The target is a protein from Bacillota containing an AraC/XylS-type helix-turn-helix domain, a fold commonly used to bind DNA. The sequence shown may be just one domain of the protein.

Target sequence: MSDIDSLRIKKMIDYIHDHYTERLELAPIAKTAGIGERECLRYFQRMIQISPLQYLIKYRVTKGASMLLDDKTCSVSDVSIRCGFDSPSNFIQTFKRFFKCSPREYRKNDLIKI

Starting nanobody sequence: QVQLVETGGGLVQPGGSLRLSCAASGFLVQYQMMGWARQVPGKGLEWVSYIYLDGRAIYQDSVKGRFTISRDNAKSTVYLQMNSLKPEDTAVYYCATSRDLSGDLGEMDSWGQGTQVTVSS

This is the structural model for those sequences.
């Protein structure tokens, strides 16, 4: 992977991290790297092997997992909103897909089961 | 093509230190869940540590405080710094990655070939 390629993907990812609670738009992501939207999609597929939307969703749910543990008084519904999901149902289904347990179970049982 | 190559294993005395390296190619390590697992002689495969894409690191209780997972994005490399090594840490250590965030060993997408760590007098 070239130094220029690494810089471009980093700029685009940093934008996603700074805006992860907002609606995804490819144009501003690509603009941070000085490239077009099609090229942005190619960078993500080649270097991260998932789309910008898939990466955003994965990042959102990762932040949600941290929120569940950092503030045990925050409801699952509140966490879903804070990390940018449209609904608690969508958050719960996505969380189960990535963590293989519900957000409630995750909060009760530690991060990883062997 | 995704490839993971572990290095840095060896023979060390109890109380000693080793640093394992996992060189990754075909993807960027900072944007995947990365981890270390170990195959202990006579036992199954067990997880050791994971680092998530937001930088949060987690550790098995038996290694917490002694092991540190880290990554160097510029080198596409994940490390496991192992301090205060004990004979029970003797194992083949594997680097792994997954598109999932669960750390479930059965759900890992790619594995390295492993590096032997032997802790013995």
């Amino acid at each position: 992977m070239s130094d220029i390629d690494s810089l471009r993907i980093k700029k685009m990812i940093d934008y996603i991290h700074d805006h992860y609670t907002e609606r995804l738009e490819l144009a501003p992501i690509a603009k941070t790297a000085g490239i077009g939207e099609r090229e942005c999609l190619r960078y993500f597929q080649r270097m991260i092997q998932i789309s910008p939307l898939q990466y955003l969703i994965k990042y959102r749910v990762t932040k949600g997992a941290s929120m569940l543990l950092d503030d045990k008084t925050c409801s699952v519904s509140d966490v879903s909103i804070r990390c940018g999901f449209d609904s608690p149902s969508n958050f719960i289904q996505t969380f189960k897909r990535f963590f293989k347990c519900s957000p409630r179970e995750y909060r009760k049982n530690d991060l990883i089961k062997i | 093509q995704v490839q993971l190559v572990e290095t840095g294993g060896g023979l060390v005395q109890p109380g000693g230190s080793l640093r394992l390296s996992c060189a990754a190619s075909g993807f960027l390590v900072q944007y995947q869940m990365m981890g270390w697992a170990r195959q202990v002689p006579g036992k199954g495969l067990e997880w050791v540590s994971y680092i998530y894409l937001d930088g949060r690191a987690i550790y098995q209780d038996s290694v917490k405080g002694r092991f540190t997972i880290s990554r160097d994005n510029a080198k596409s490399t994940v490390y496991l710094q192992m301090n205060s090594l004990k004979p029970e840490d003797t194992a083949v250590y594997y680097c792994a990655t997954s598109r999932d965030l669960s750390g479930d060993l059965g759900e890992m997408d790619s594995w390295g070939q492993g590096t032997q760590v032997t802790v013995s007098s």

The site is largely helical, running from a nonpolar patch at the target's Ile13, Ile48 and Tyr55, past Lys58, Thr62 and Ser66, to Phe98, Phe99 and the C-terminal tail. The nanobody meets it mainly through its three variable loops, CDR1 to CDR3. Numbering is sequential along each chain, rather than by an antibody scheme.

All structures and binding changes here are computed from modelled interfaces, not measured. Each variant is made from, and compared with, the best design so far, called the incumbent.

## Variant 1: M33L, G103I, E107D

Together, M33L, G103I and E107D are predicted to boost binding greatly. The binder's Met33 grazes the target's Lys58, whereas Leu33 has no lasting contact. Ile103, like the glycine before it, only brushes the target's Ile112, and the shorter Asp107 loosens contact with the target's Lys100. Elsewhere, the binder's Arg56 settles against the target's Ser66. These modest shifts do not explain the gain, and no single mutation can take credit. All three carry forward in the new incumbent.

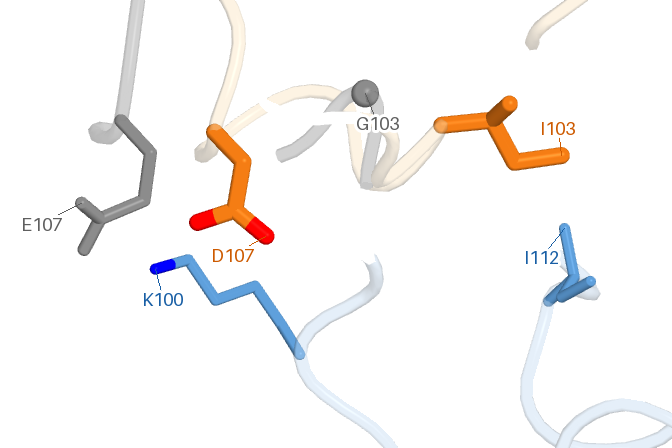
G103I and E107D near the target's Lys100 and Ile112, with old side chains gray, new ones orange and target residues blue. Throughout, dashed lines are the polar contacts of just the one model drawn; a bond that most other predictions lack is treated as absent in the text.

## Variant 2: S102F

S102F is predicted to diminish binding. In CDR3, Ser102 forms a backbone-to-backbone hydrogen bond with the target's Phe98 and rests against Lys100. Phenylalanine touches the target's Phe99 and Lys100 but loses that bond, suggesting that the bulky ring displaces the loop's backbone. Serine stays.

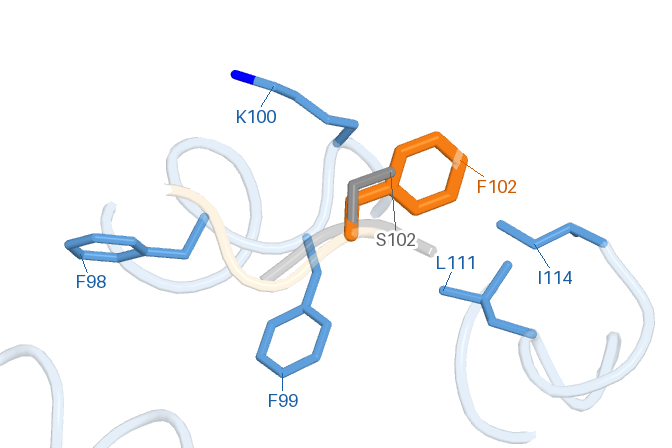
S102F with the target's Phe98, Phe99, Lys100, Leu111 and Ile114.

## Variant 3: I103L

With I103L, predicted binding is about unchanged. Leucine sits more fully against the target's Ile112 than isoleucine does, yet the closer contact brings no clear benefit. These similarly sized hydrocarbons seem interchangeable here, and the incumbent keeps Ile103.

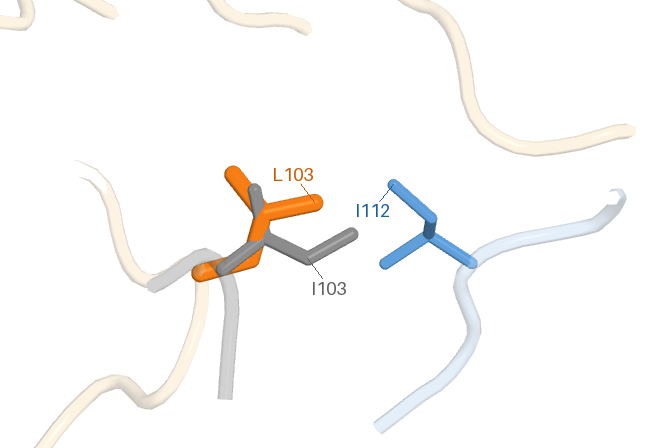
I103L beside the target's Ile112.

## Variant 4: Y31W, D54Y, D100Q

Combining Y31W, D54Y and D100Q is predicted to diminish binding sharply. In the incumbent, Tyr31 covers the target's Ile13, Ile48 and Tyr55. The binder's Asp54 lies against the target's Tyr59, Thr62 and Lys63 and hydrogen-bonds to Ser66, while its Asp100 forms a salt bridge with the target's Lys100. The variant cannot be placed reliably, so its contacts are unknown. Added bulk or lost charge could be responsible, and none of the mutations is kept.

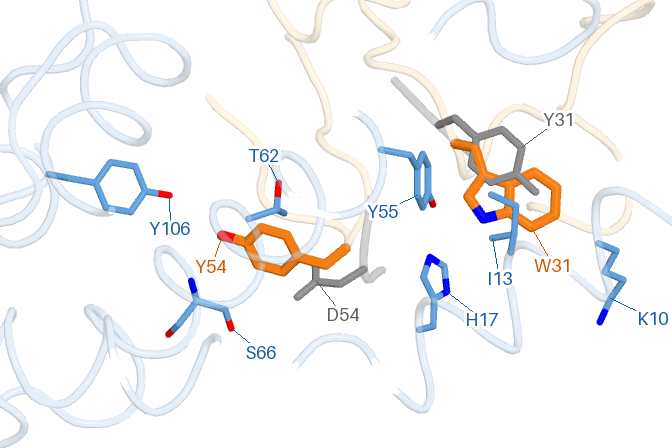
Y31W and D54Y among target residues including Ile13, Tyr55, Thr62 and Ser66.

## Variant 5: Y31D, Y52F, S102G

Y31D, Y52F and S102G jointly are predicted to diminish binding by a wide margin. Asp31 still meets the target's Ile48 and Tyr55 but misses Ile13, and brings a charge to a greasy patch. Phe52 keeps tyrosine's contact with the target's Phe99 and adds Thr62. With flexible glycine at 102, the binder's residues 101 and 102 both lose their backbone bonds to the target's Phe98. The changes at 31 and 102 are plausible causes, though neither is isolated. The incumbent stands.

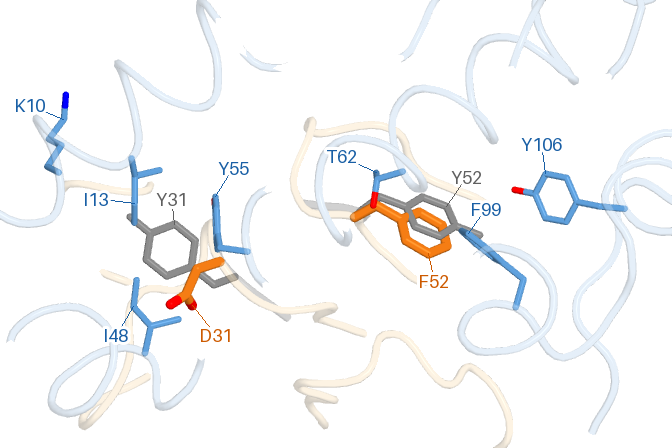
Y31D and Y52F with target residues including Ile13, Ile48, Tyr55, Thr62 and Phe99.

## Variant 6: Y31P, Y52N, L53M

The set Y31P, Y52N and L53M is predicted to diminish binding severely. In the incumbent, Tyr31 covers its nonpolar patch, Tyr52 meets the target's Phe99, and Leu53 leans on the target's Tyr55 and Lys58. No dependable arrangement emerges for the variant. Losing two aromatic rings may remove too much contact surface, and proline could also distort CDR1. The set is dropped.

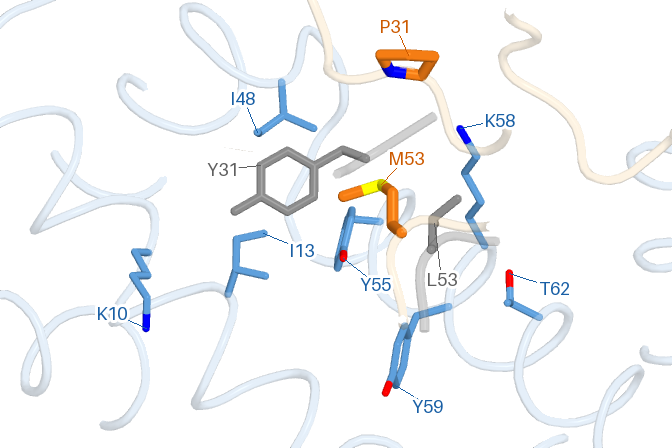
Y31P and L53M, laid onto the earlier design's pose, near the target's Ile13, Ile48, Tyr55 and Lys58.

## Variant 7: D54Y

On its own, D54Y is predicted to diminish binding greatly. Tyrosine touches the target's Thr62 and Ser66, but gives up aspartate's hydrogen bond to Ser66 and its contacts with Tyr59 and Lys63. A small acid probably suits this lysine-flanked spot better than a large neutral ring. This mutation alone could account for variant 4's outcome, and Asp54 stays.

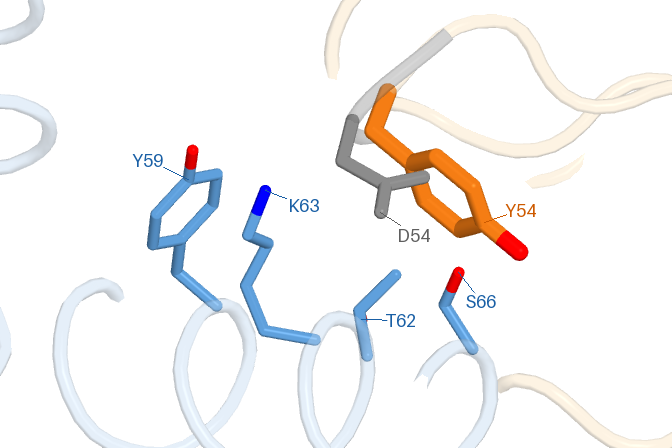
D54Y with the target's Tyr59, Thr62, Lys63 and Ser66.

## Variant 8: Y52F

Y52F alone is predicted to boost binding. Tyrosine rests against the target's Phe99, while phenylalanine makes only light contact with Thr62, Phe99 and Tyr106, so tighter packing is no obvious explanation. Removing the hydroxyl may spare the cost of burying a polar group. Phe52 joins the incumbent, and variant 5's loss now points toward its other mutations.

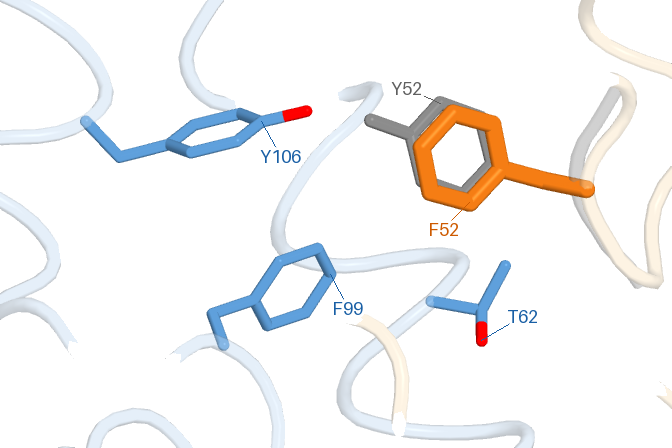
Y52F with the target's Thr62, Phe99 and Tyr106.

## Variant 9: R99D

R99D leaves predicted binding essentially level. This CDR3 residue hydrogen-bonds to the target's Lys58 through its backbone, and the bond survives the swap. That likely explains why even reversing the charge matters so little. Arg99 is retained.

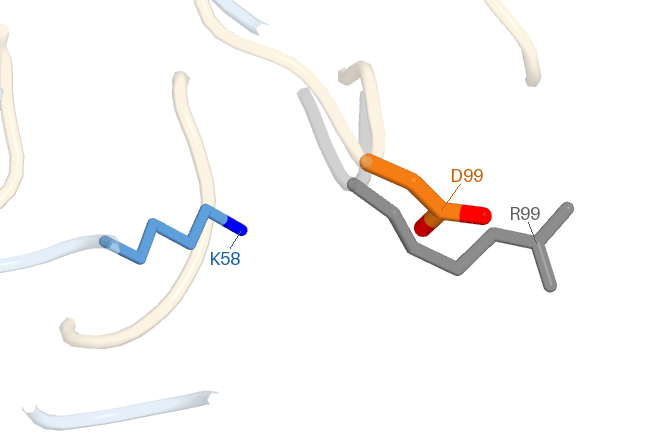
R99D beside the target's Lys58.

## Variant 10: L53V

L53V is predicted to diminish binding steeply. Leucine nestles against the target's Tyr55 and Lys58, whereas valine merely skims those residues and Tyr59. Valine is also nonpolar, but being a carbon shorter it probably lacks the reach. A backbone hydrogen bond gained between the binder's Gly26 and the target's Gln49 does not compensate, and Leu53 remains.

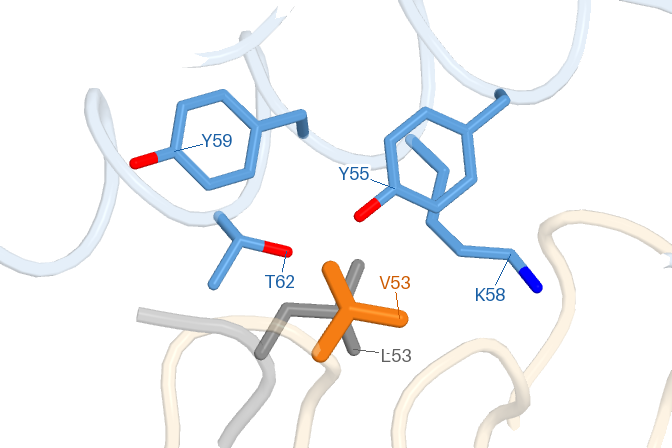
L53V with the target's Tyr55, Lys58, Tyr59 and Thr62.

## Variant 11: R56H

R56H is predicted to boost binding. Arginine contacts the target's Ser66 and forms a salt bridge with Asp70. Histidine forfeits the bridge but fits against the target's Thr62, Ser66 and Lys113.

Its CDR2 neighbours shift too. Phe52 settles onto the target's Thr62, Asp54 trades its hydrogen bond to the target's Ser66 for a salt bridge with Lys63, and Ala57 gains a backbone-to-backbone bond with the target's Ile114. The compact ring may let the whole loop seat better. This variant becomes the incumbent.

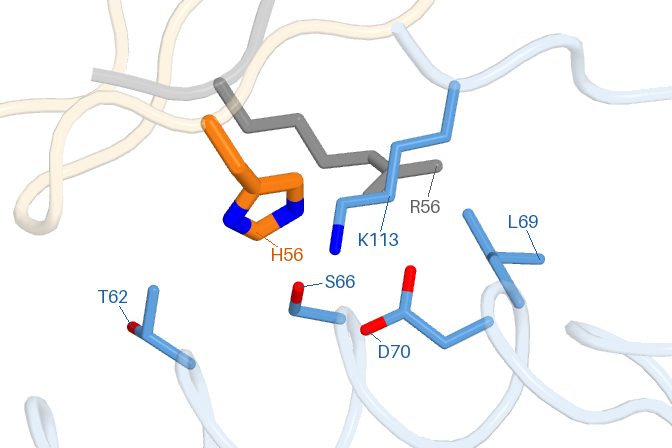
R56H with the target's Thr62, Ser66, Leu69, Asp70 and Lys113.

## Variant 12: L53Y, I58E, L101W

Introducing L53Y, I58E and L101W is predicted to diminish binding drastically. The incumbent's Leu53 meets the target's Tyr55 and Lys58, and its Ile58 meets the target's Leu111. Its Leu101 tucks against the target's Lys58, Phe98 and Phe99, with a backbone bond to Phe98. The variant's placement is too uncertain to read. Crowding by the rings, or a charge beside the target's Leu111, could be at fault. All three are discarded.

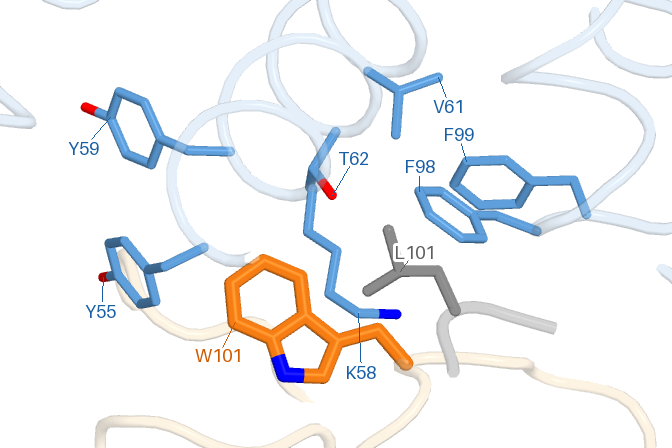
L101W among target residues including Lys58, Val61, Phe98 and Phe99.

## Variant 13: L28M, Y31K, L101F

Together, L28M, Y31K and L101F are predicted to diminish binding heavily. They replace the binder's Leu28, which touches the target's Met1, along with Tyr31 on its nonpolar patch and Leu101 beside the target's phenylalanines. The model finds no trustworthy complex. A charge at 31 or a rigid ring at 101 may fit poorly, but the effects cannot be separated. The incumbent holds.

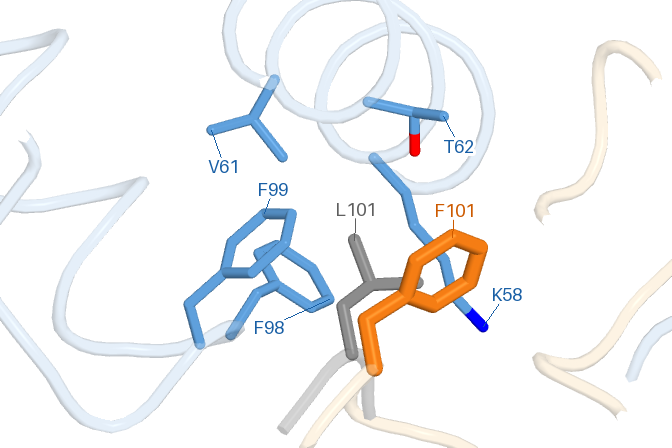
L101F, laid onto the earlier design's pose, near the target's Lys58, Val61, Thr62, Phe98 and Phe99.

## Variant 14: H56G

H56G is predicted to diminish binding greatly. Histidine contacts the target's Thr62, Ser66 and Lys113, while the glycine variant has no reliable placement. Histidine's advantage over arginine therefore seems to involve more than being smaller: the ring probably fills useful space, and glycine may also loosen CDR2. His56 stays.

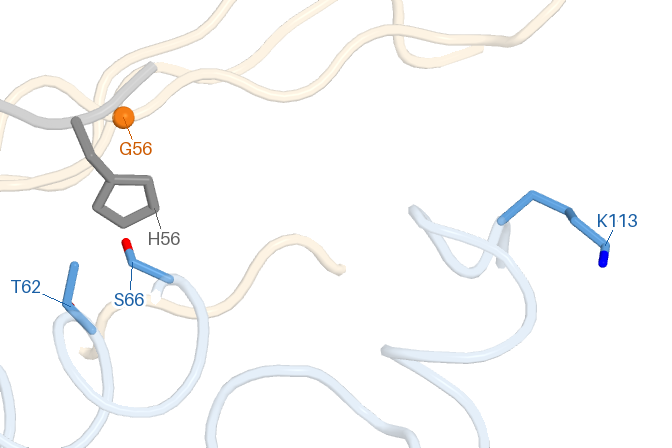
H56G with the target's Thr62, Ser66 and Lys113.

## Variant 15: L53M

Predicted binding holds roughly steady with L53M. Methionine preserves leucine's contacts with the target's Tyr55 and Lys58 and adds Tyr59, while the binder's Ile58 picks up the target's Ile112. Set beside valine, this supports the idea that position 53 needs nonpolar reach. It also makes L53M an unlikely cause of variant 6's loss. Leucine is kept.

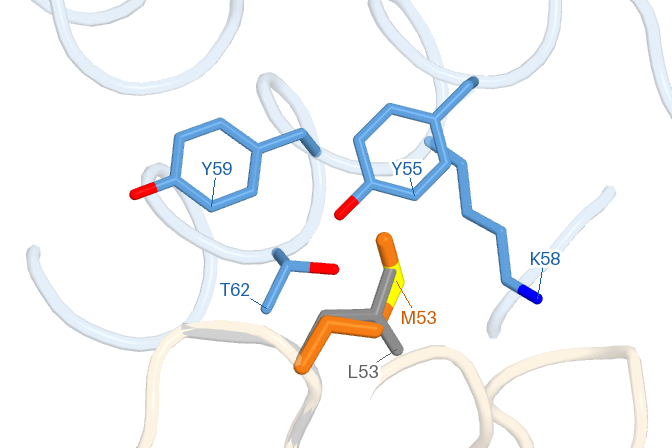
L53M with the target's Tyr55, Lys58, Tyr59 and Thr62.

## Variant 16: Y59R

Y59R makes no clear difference to predicted binding. The binder's Tyr59 forms a backbone-to-backbone bond with the target's Ile112 and lies against Ile114. Arginine does both, its hydrocarbon stem perhaps standing in for the ring. The incumbent is unchanged.

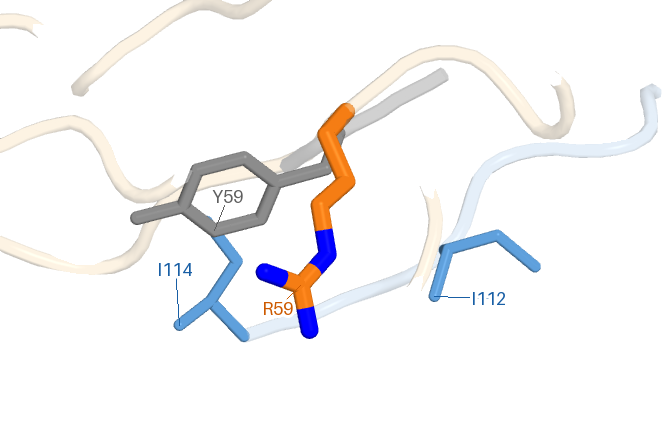
Y59R with the target's Ile112 and Ile114.

## Variant 17: Y59F

For Y59F, predicted binding stays about the same. Phenylalanine retains the backbone bond to the target's Ile112 and the contact with Ile114, so the hydroxyl appears dispensable. The binder's His56 loses touch with the target's Thr62 at no evident cost. Tyrosine remains.

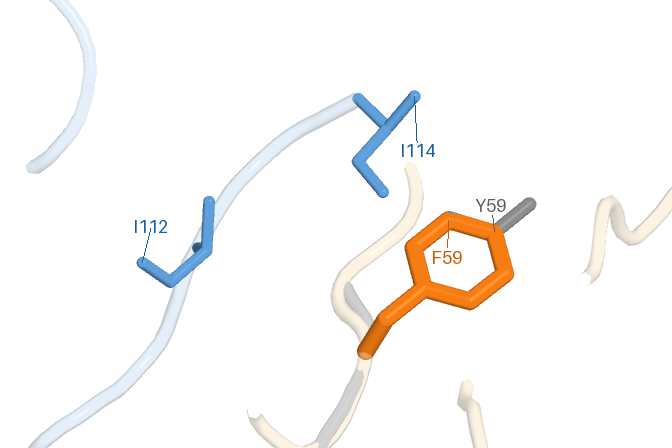
Y59F with the target's Ile112 and Ile114.

## What the predictions favor

The best design overall is variant 11, carrying M33L, Y52F, R56H, G103I and E107D. Its interface is modelled with confidence, and it is predicted to bind far better than the starting nanobody.

Final sequence: QVQLVETGGGLVQPGGSLRLSCAASGFLVQYQLMGWARQVPGKGLEWVSYIFLDGHAIYQDSVKGRFTISRDNAKSTVYLQMNSLKPEDTAVYYCATSRDLSIDLGDMDSWGQGTQVTVSS

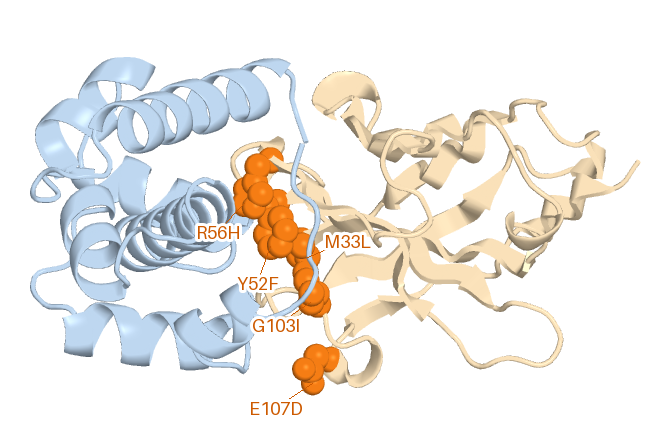
The final complex, with the target pale blue, the binder pale orange and side chains that differ from the start as orange spheres.

The clearest preferences lie in CDR2, along the target's helix from Tyr55 to Ser66. The predictions favor phenylalanine at binder position 52, leucine or methionine at 53, aspartate at 54 near the target's Lys63, and histidine at 56. They disfavor shortening 53 to valine, putting tyrosine at 54 or stripping 56 to glycine.

On either side, the binder's Tyr31 covers the target's Ile13, Ile48 and Tyr55, while its Leu101 and Ser102 make backbone bonds to the target's Phe98. Serine is favored over bulky phenylalanine at 102. Keeping Tyr31 and Leu101 is prudent, although their replacements fare poorly in combinations that never isolate them.

Binder positions 59 and 99, which hydrogen-bond through the backbone, tolerate the swaps tried, and 103 accepts isoleucine or leucine. Overall, the predictions favor well-sized nonpolar side chains against the target's helices, a small acid beside its Lys63, and loops that preserve their backbone bonds to its Phe98 and C-terminal tail.